The target is the protein CrdC from Archangium gephyra: MATGSRSITGMLLCRAGHQRVAFSAHEVATIESPGTFGGLAGSACQAFGAATGAERILVAASGEAVGVDALEIDSEPHTVLPAPTVLERVAGGSLRGFVQLRGGLWPLMSLVEFGRFLAPGAREAA

The starting antibody Fv, numbered sequentially along each chain, is: VH: QVQLQESGPGLVKPSETLSLTCSVSGGSISDGLLTWIRQPPGKGLEWVGYINRRGNTRYNPSLKSRITISVAPSKNHFSLELTSMTAADTAVYYCARLGVEGEVLYMYWGQGTLVTVSS VL: DIVMTQSPVSLPVTPGEPASISCNSSQSLEDPDGIIQLDWYLQKPGQSPKLMIYLNSIRVFGVPDRFSGSGSGTDFTLKISRVEAEDVGVYYCMQKRNGLYTFGPGTRVDIK

Co-folded model of the target and the binder:
């Protein structure tokens, strides 16, 4: 019997300001601090309305980078709940779905697409 | 399927510069972390460095002053230059690309090319 | 700089039995959030290396679940719950703190 659901194993559970966001660990090539990262990073904290910048930088293999405040690894399999199409369009394609865990619903984001969405200048083009 | 192939000289004289090129087919070099790793004959792996599409590089600190890694996007190639070669630099040199395709992490490697430093 | 060591240097195995490979670092590979920046590679005879496990515990797609990584601080282990003939090769751990990579010296796994 087909279940119809997607599953993910390996996530980085992140805090960005007051919000929680998850990324697939598969997309993360390095994890750096702002002091060691020599490139430009989009800030999930600022995108979600926090006044301060990020403490940690998640860097994709292709170079896209997203700053977050904190992170934790989850290596167990989880079911990915689909997102409504309208939310996917609003997020510029960066929203993959949701994961239910720790008593809450966590948006699962593509690091590459969210990094592009947050890049300096991307929102100005809109 | 992404494929990588190293090309360059197999023999380099001491003090000269090694220049290697990695040709990538079946995928874009902009989609991944472009890496050089070497392996002296009969020994373990040693990371040389990497570059991403933004031009950000990281080099092995023990080799840093001698390394230049660069990209040629129009040819879908990336390159390694290693200056002041010595016998200690004799190794098989691998290029590799770490990237994500869809929701899956892939690491593709060239087959490696032996570079010998000899008088 | 972080020095990586591995043990044993050579590990003869019998198919169907478990195997365990140790990797040690001169400094903690945990960041303040407890994330362990350690990967495992396998180089089969005559082949280029391949990534098996990243961030200590996450298997790359297609890697059988008989492989698992564990450990903390400076001490890490790769386990193979039931060794198969195709598992022969040299296993390398690699630390990647702050985007700088250092390989361990390798552990050769051979069939007895």
């Amino acid at each position: 019997m087909a279940t119809g659901s997607r599953s993910i194993t390996g996530m980085l559970l992140c805090r960005a300001g007051h919000q929680r966001v998850a990324f697939s660990a598969h997309e993360v090539a390095t994890i750096e601090s702002p002091g060691t990262f020599g490139g430009l990073a989009g800030s999930a904290c600022q995108a979600f309305g926090a006044a301060t910048g990020a403490e940690r930088i998640l860097v994709a293999a292709s170079g896209e980078a997203v700053g977050v405040d904190a992170l934790e690894i989850d290596s167990e399999p989880h079911t990915v709940l689909p997102a409504p199409t309208v939310l996917e369009r609003v997020a510029g394609g960066s929203l993959r779905g949701f994961v239910q865990l720790r008593g809450g619903l966590w948006p699962l984001m593509s690091l590459v697409e969210f990094g592009r969405f947050l890049a300096p200048g991307a929102r100005e083009a809109a | 399927q992404v494929q990588l192939q190293e090309s360059g000289p197999g023999l380099v004289k001491p003090s000269e510069t090694l220049s290697l090129t990695c040709s990538v087919s079946g995928g874009s070099i902009s989609d991944g972390l472009l890496t050089w790793i070497r392996q002296p004959p009969g020994k373990g792996l040693e990371w040389v460095g990497y570059i991403n599409r933004r031009g950000n590089t990281r080099y092995n600190p023990s080799l840093k002053s001698r390394i230049t890694i660069s990209v040629a996007p129009s040819k879908n190639h990336f390159s390694l230059e290693l200056t002041s070669m010595t016998a200690a630099d004799t190794a098989v040199y691998y290029c590799a690309r770490l990237g994500v395709e869809g929701e899956v992490l892939y690491m593709y490697w060239g087959q490696g090319t032996l570079v010998t430093v000899s008088s | 700089d972080i020095v990586m060591t591995q043990s044993p240097v050579s590990l003869p195995v019998t198919p169907g039995e478990p195997a365990s490979i140790s990797c040690n670092s001169s400094q903690s590979l945990e960041d303040p959030d407890g994330i362990i920046q350690l990967d495992w590679y396998l180089q089969k005879p005559g082949q280029s290396p391949k990534l098996m496990i990243y961030l200590n515990s996450i298997r790359v797609f297609g890697v059988p679940d008989r492989f698992s990584g564990s450990g903390s601080g400076t001490d890490f282990t790769l386990k193979i719950s039931r060794v198969e003939a195709e598992d022969v090769g040299v296993y390398y751990c690699m630390q990647k703190r702050n985007g700088l990579y250092t390989f361990g010296p390798g552990t050769r796994v051979d069939i007895k």

All structures and binding outcomes here are computer predictions, not measurements.

What happens when VH Arg54 changes to His? Predicted binding is about the same as for the reference, the best design so far and the base for each new one. His still rests against target Gly63 but loses Arg's hydrogen bond to that backbone, so the bond appears dispensable.

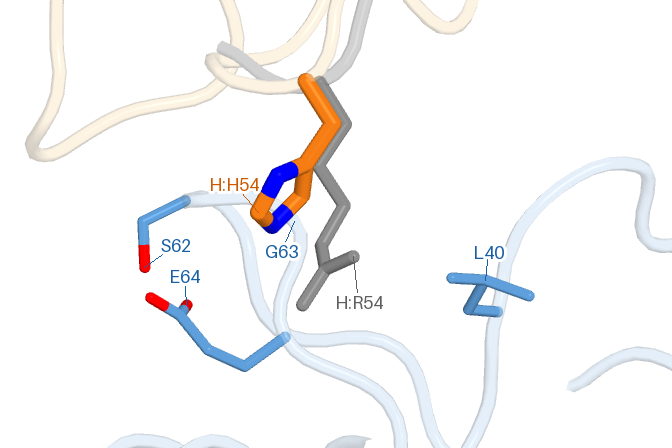
VH Arg54 to His near target Gly63 and Glu64, with the old side chain gray, the new one orange and the target blue. Each close-up shows one of several predicted models, with close polar atoms joined by dashes; only those that persist from model to model count as bonds in the text.

How about VH Leu33 to Val, Asn52 to Val and Glu103 to Leu? This design is a poorer predicted binder, with no reliable placement on the target. In the reference, Leu33 and Asn52 lie against target Ala61 and Gly63, while Glu103 forms a salt bridge with target Arg6. Leu cannot form that bridge, though any of these substitutions could be responsible.

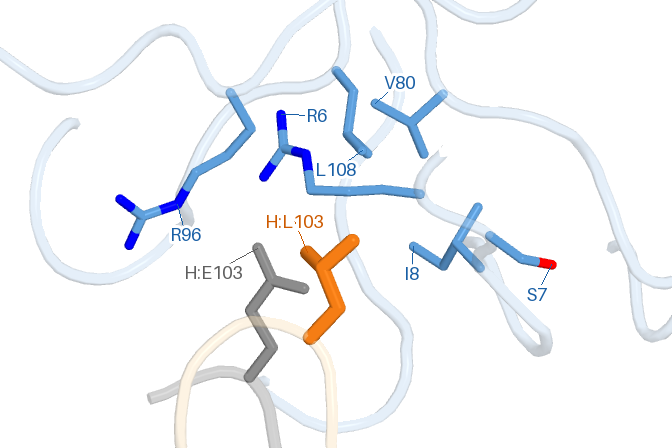
VH Glu103 to Leu near target Arg6, Ile8 and Arg96.

Does VH Asp31 to Thr make a difference? Predicted binding hardly moves. Both side chains only graze target Ser62, and new contacts elsewhere, including a hydrogen bond from VL Asn98 to target Thr36, bring no clear benefit.

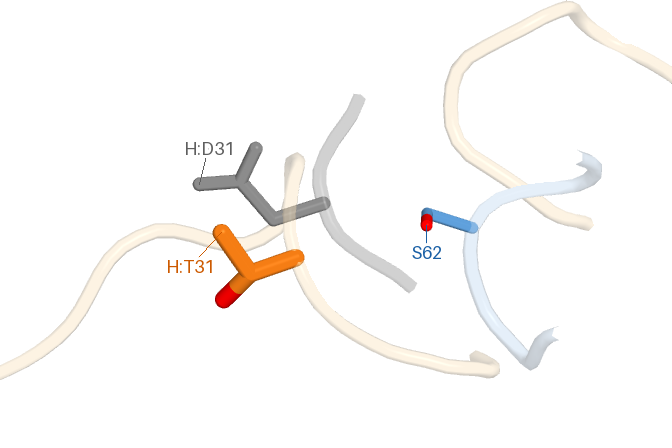
VH Asp31 to Thr beside target Ser62.

What does VH Gly32 to Ser do? The design is predicted to bind worse, and its position on the target becomes uncertain. Gly32 merely brushes target Ala61 and Ser62, so its contacts explain little. Glycine may allow a backbone shape that supports neighboring VH Leu33.

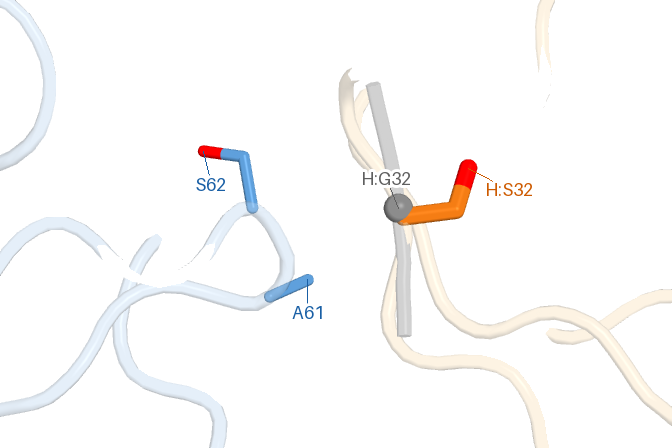
VH Gly32 to Ser beside target Ala61 and Ser62.

What about VH Ser30 to Tyr, VH Leu98 to Phe and VL Asp31 to Glu? The prediction is essentially unchanged. The new aromatic rings stay marginal to the interface, and Glu preserves Asp's salt bridge with target Arg56. Elsewhere, VL Gln37 gains contact with target Ile31 while VH Leu105 loses target His26.

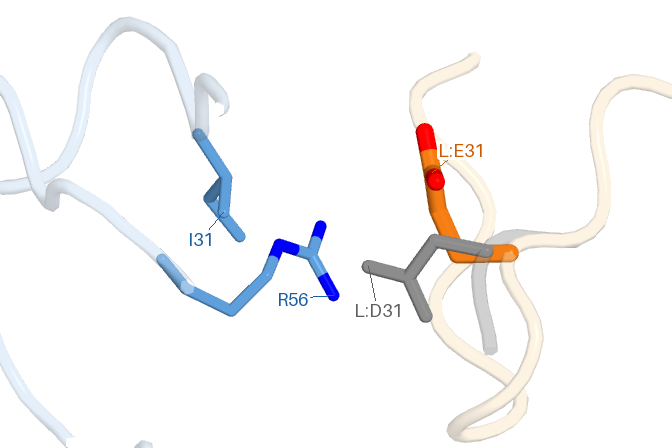
VL Asp31 to Glu near target Arg56 and Ile31.

How do VH Leu33 to Ile, Asn52 to Arg and Arg54 to Met fare? Together they make a poorer predicted binder with no dependable pose. The original residues line target Ala61 and Gly63, with a backbone hydrogen bond from Leu33 to Ala61. Branching near the backbone at 33 or extra bulk at 52 might disturb this close fit.

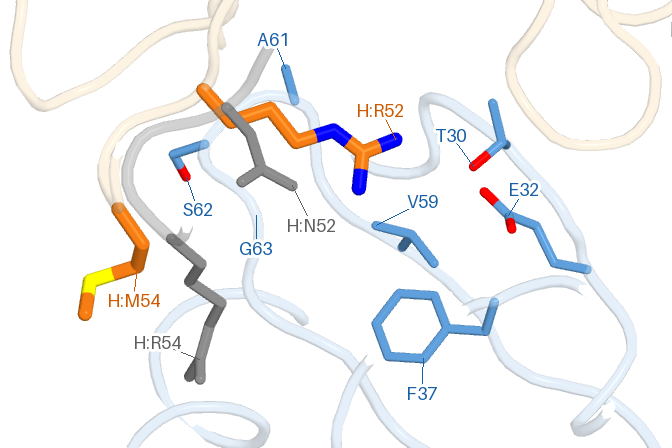
VH Asn52 to Arg and Arg54 to Met near target Ala61, Ser62 and Gly63.

What follows from VH Asp31 to Ser, Tyr50 to Gln and Asn52 to His? The Fv is predicted to bind worse and cannot be placed confidently. Of the original residues, only Asn52 makes substantial contact, with target Gly63. That makes it a suspect, although it is never changed alone.

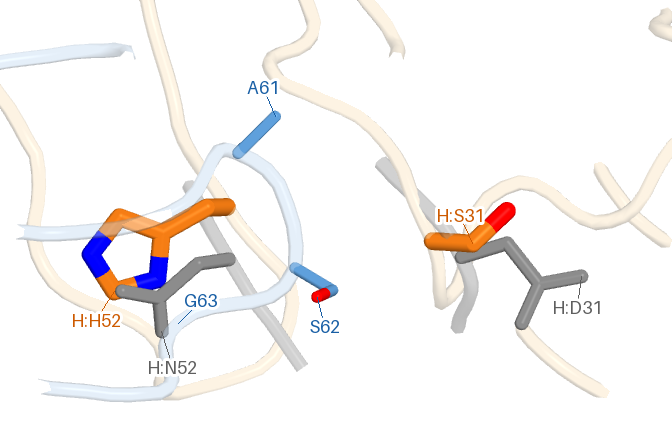
VH Asn52 to His and Asp31 to Ser near target Ala61, Ser62 and Gly63.

And VH Arg54 to Gln? Predicted binding stays level. Gln has no lasting contact with the target, giving up both the packing and the hydrogen bond at target Gly63, while VL Pro32 picks up target Arg56. Again, Arg54 seems to contribute little.

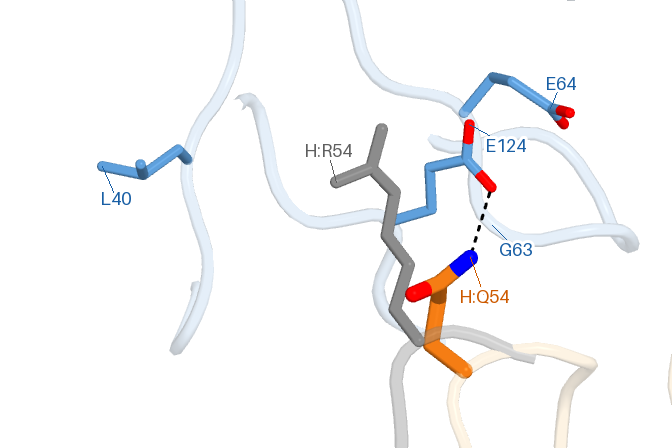
VH Arg54 to Gln near target Gly63 and Glu64.

What is the effect of VH Val100 to Pro? This is a far better predicted binder, and it becomes the reference. Val sits against target Glu27, whereas Pro only skims target His26 and Ala61. Elsewhere, VH Asn52 gains target Ser62 and VL Ile58 gains target Ser75. These modest changes hardly explain so large a gain; proline's ring may hold CDR-H3 in a favorable shape.

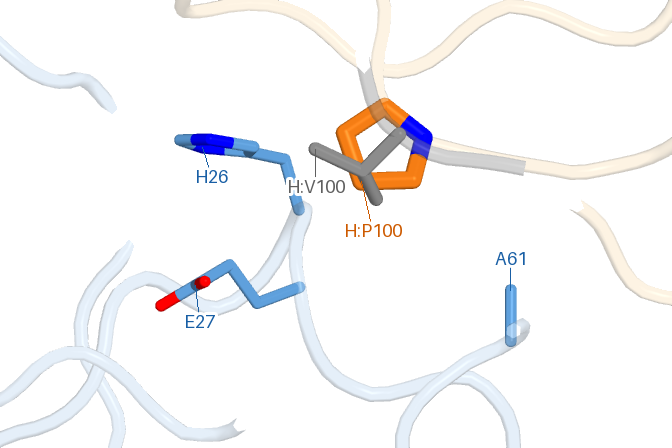
VH Val100 to Pro near target His26, Glu27 and Ala61.

With Pro100 in place, what does VH Ser30 to Arg do? It leaves predicted binding much as it was. Ser scarcely reaches target Ser62, while Arg forms a salt bridge with target Glu124. VH Arg53 also trades its hydrogen bond to target Ser62 for one to target Ala125. Contacts with this possibly mobile tail may be worth little.

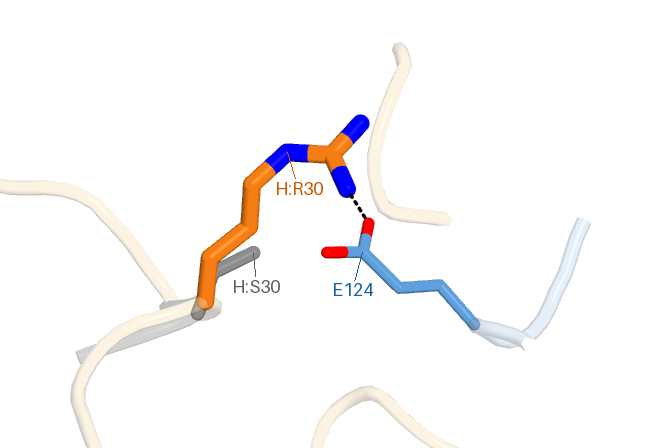
VH Ser30 to Arg beside target Glu124.

How does the Fv respond to VH Arg58 to Tyr, VH Val104 to His and VL Ile35 to Asn? It is predicted to bind far worse, and no trustworthy pose emerges. Val104 is peripheral, but Arg58 pairs with target Glu32 and hydrogen-bonds to the backbone of target Thr36, while Ile35 lies across target Leu71, Glu72 and Ile73. Losing the charge, the hydrophobic cover or both could explain the drop.

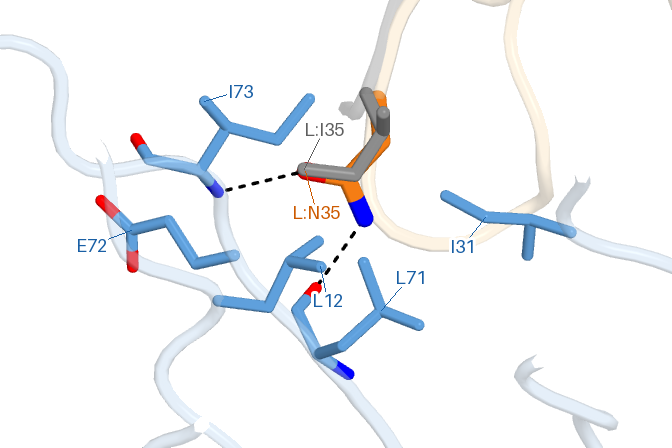
VL Ile35 to Asn near target Leu71, Glu72 and Ile73.

What comes of VH Arg54 to Tyr, Val104 to Ile and Leu105 to Arg? The result is a better predicted binder, and all three carry forward. Tyr54 keeps target Gly63, extends to target Glu64 and Ala126, and hydrogen-bonds to Glu64, which loses its salt bridge with VH Arg53. Arg105 retains Leu's contact with target His26 and adds hydrogen bonds to the backbone of target Ala25 and Val28. VL Lys96 also bonds to the backbone of target Ala29. Ile104 remains peripheral, so Tyr54 and Arg105 are the likelier contributors, though neither is isolated.

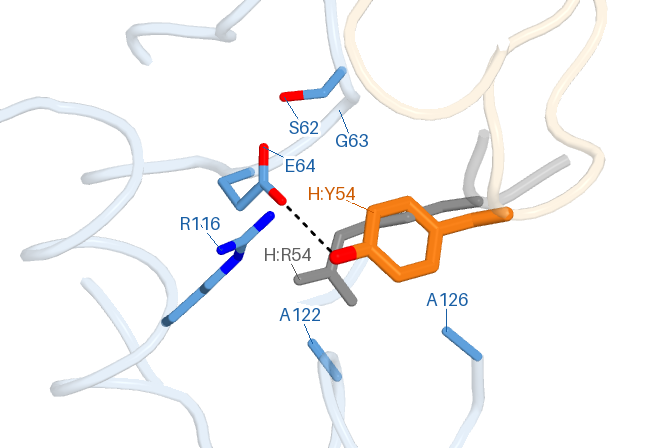
VH Arg54 to Tyr near target Gly63, Glu64 and Ala126.

What about VH Gly32 to Thr, VH Arg58 to His and VL Asp31 to Gly? This combination is predicted to bind worse. Thr32 adds no real contact, the shorter His58 loses the salt bridge to target Glu32 and the hydrogen bond to target Thr36, and Gly31 gives up the bridge to target Arg56. The lost charge pairs are plausible causes, as is replacing Gly32.

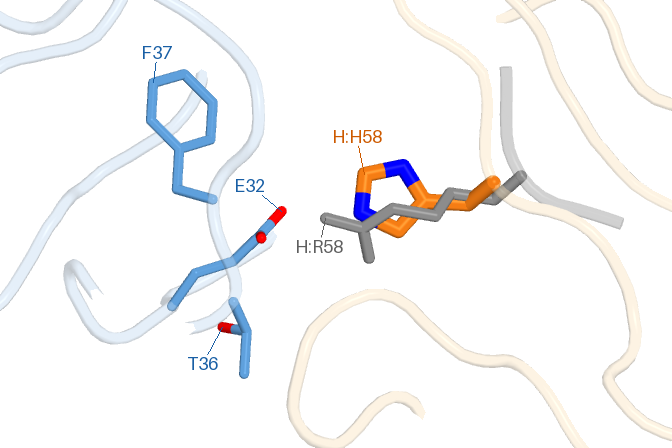
VH Arg58 to His near target Glu32, Thr36 and Phe37.

Where do VH Gly32 to Arg, Glu103 to Asp and Arg105 to Ile lead? They yield a poorer predicted binder. Arg32 makes only glancing contact, and Asp103 keeps the salt bridge with target Arg6. Ile105 still touches target His26, but its nonpolar side chain cannot bond to the backbone of target Ala25 and Val28. VL Lys96 loses its bond to target Ala29 too. Those losses may matter, though the Gly32 substitution clouds the picture.

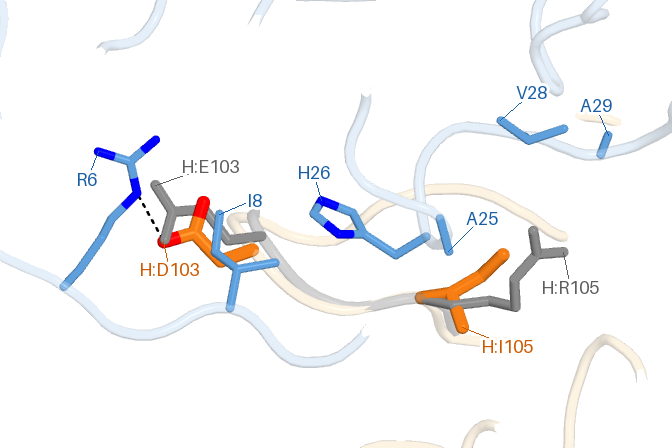
VH Glu103 to Asp and Arg105 to Ile near target Arg6, Ala25, His26 and Val28.

What if VH Gly32 to Arg comes with VL Ile35 to Gly and VL Tyr54 to Arg? The design is predicted to bind far worse. Arg32 stays marginal, and Gly35 abandons target Leu71 through Ile73. VL Arg54 bonds to the backbone of target Ala25 and Val28 but loses the ring's packing on Ala25 and His26. The Fv shifts, separating VH Leu33 from its packing on target Ala61 and VH Glu103 from its bridge to target Arg6. New polar contacts apparently cannot make up for all this.

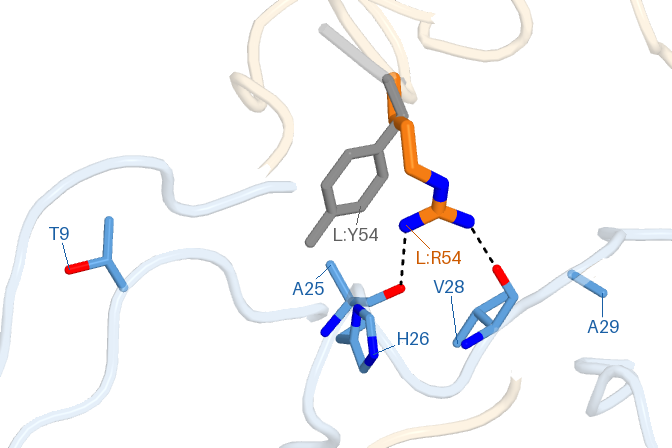
VL Tyr54 to Arg near target Ala25, His26 and Val28.

What happens with VH Tyr50 to Asn, VL Tyr54 to Phe and VL Ser57 to Gly? This design is predicted to bind better and becomes the reference. Asn50 and Gly57 shed faint contacts with target Thr30 and Ser75, respectively. Phe54 keeps the packing on target Ala25 and His26 without Tyr's hydrogen bond, suggesting that the ring matters more than the hydroxyl. VH Arg105 takes over from VH Glu103 in a backbone hydrogen bond with His26, while VH Pro100 settles against target Glu27 and VL Gln37 against Thr30. No single substitution can be credited.

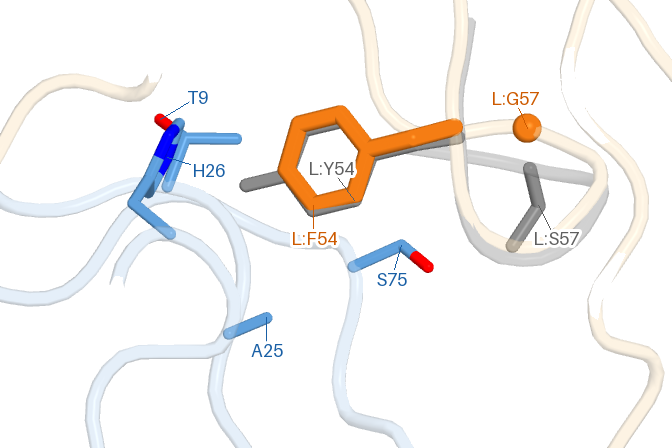
VL Tyr54 to Phe and Ser57 to Gly near target Ala25, His26 and Ser75.

That design is the best overall, a far better predicted binder than the start, with a confidently modelled interface. It carries VH Asn50, Tyr54, Pro100, Ile104 and Arg105, plus VL Phe54 and Gly57.

Its sequence is: VH: QVQLQESGPGLVKPSETLSLTCSVSGGSISDGLLTWIRQPPGKGLEWVGNINRYGNTRYNPSLKSRITISVAPSKNHFSLELTSMTAADTAVYYCARLGPEGEIRYMYWGQGTLVTVSS VL: DIVMTQSPVSLPVTPGEPASISCNSSQSLEDPDGIIQLDWYLQKPGQSPKLMIFLNGIRVFGVPDRFSGSGSGTDFTLKISRVEAEDVGVYYCMQKRNGLYTFGPGTRVDIK

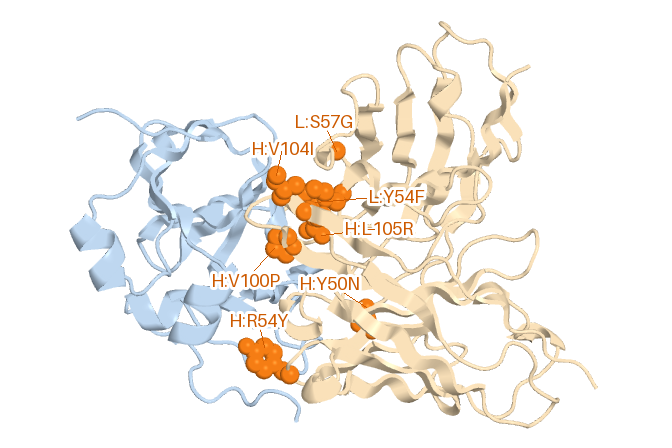
The final complex, with the target pale blue, the binder pale orange and side chains that differ from the start as orange spheres.

For CrdC, the predictions favor proline at VH 100, the only substitution that helps when tested alone. Around target residues 25 to 29, they favor an aromatic ring at VL 54 and backbone hydrogen bond donors at VH Arg105 and VL Lys96. Target residues 61 to 64 suit VH Leu33, a compact Asn52 and a Tyr54 that reaches Glu64, while target Leu71 and Ile73 suit hydrophobic VL Ile35 and Leu55.

The favored designs also match charges: VH Arg58 faces target Glu32, VH Glu103 faces target Arg6 and Arg96, and VL Asp33 faces target Arg56. Substitutions at VH 30 and 31 offer no evident gain. The predictions argue against replacing VH Gly32 and, on evidence from combined substitutions only, against changing VH Leu33 or Asn52, removing the charge at VH 58, or making VL 35 tiny or polar.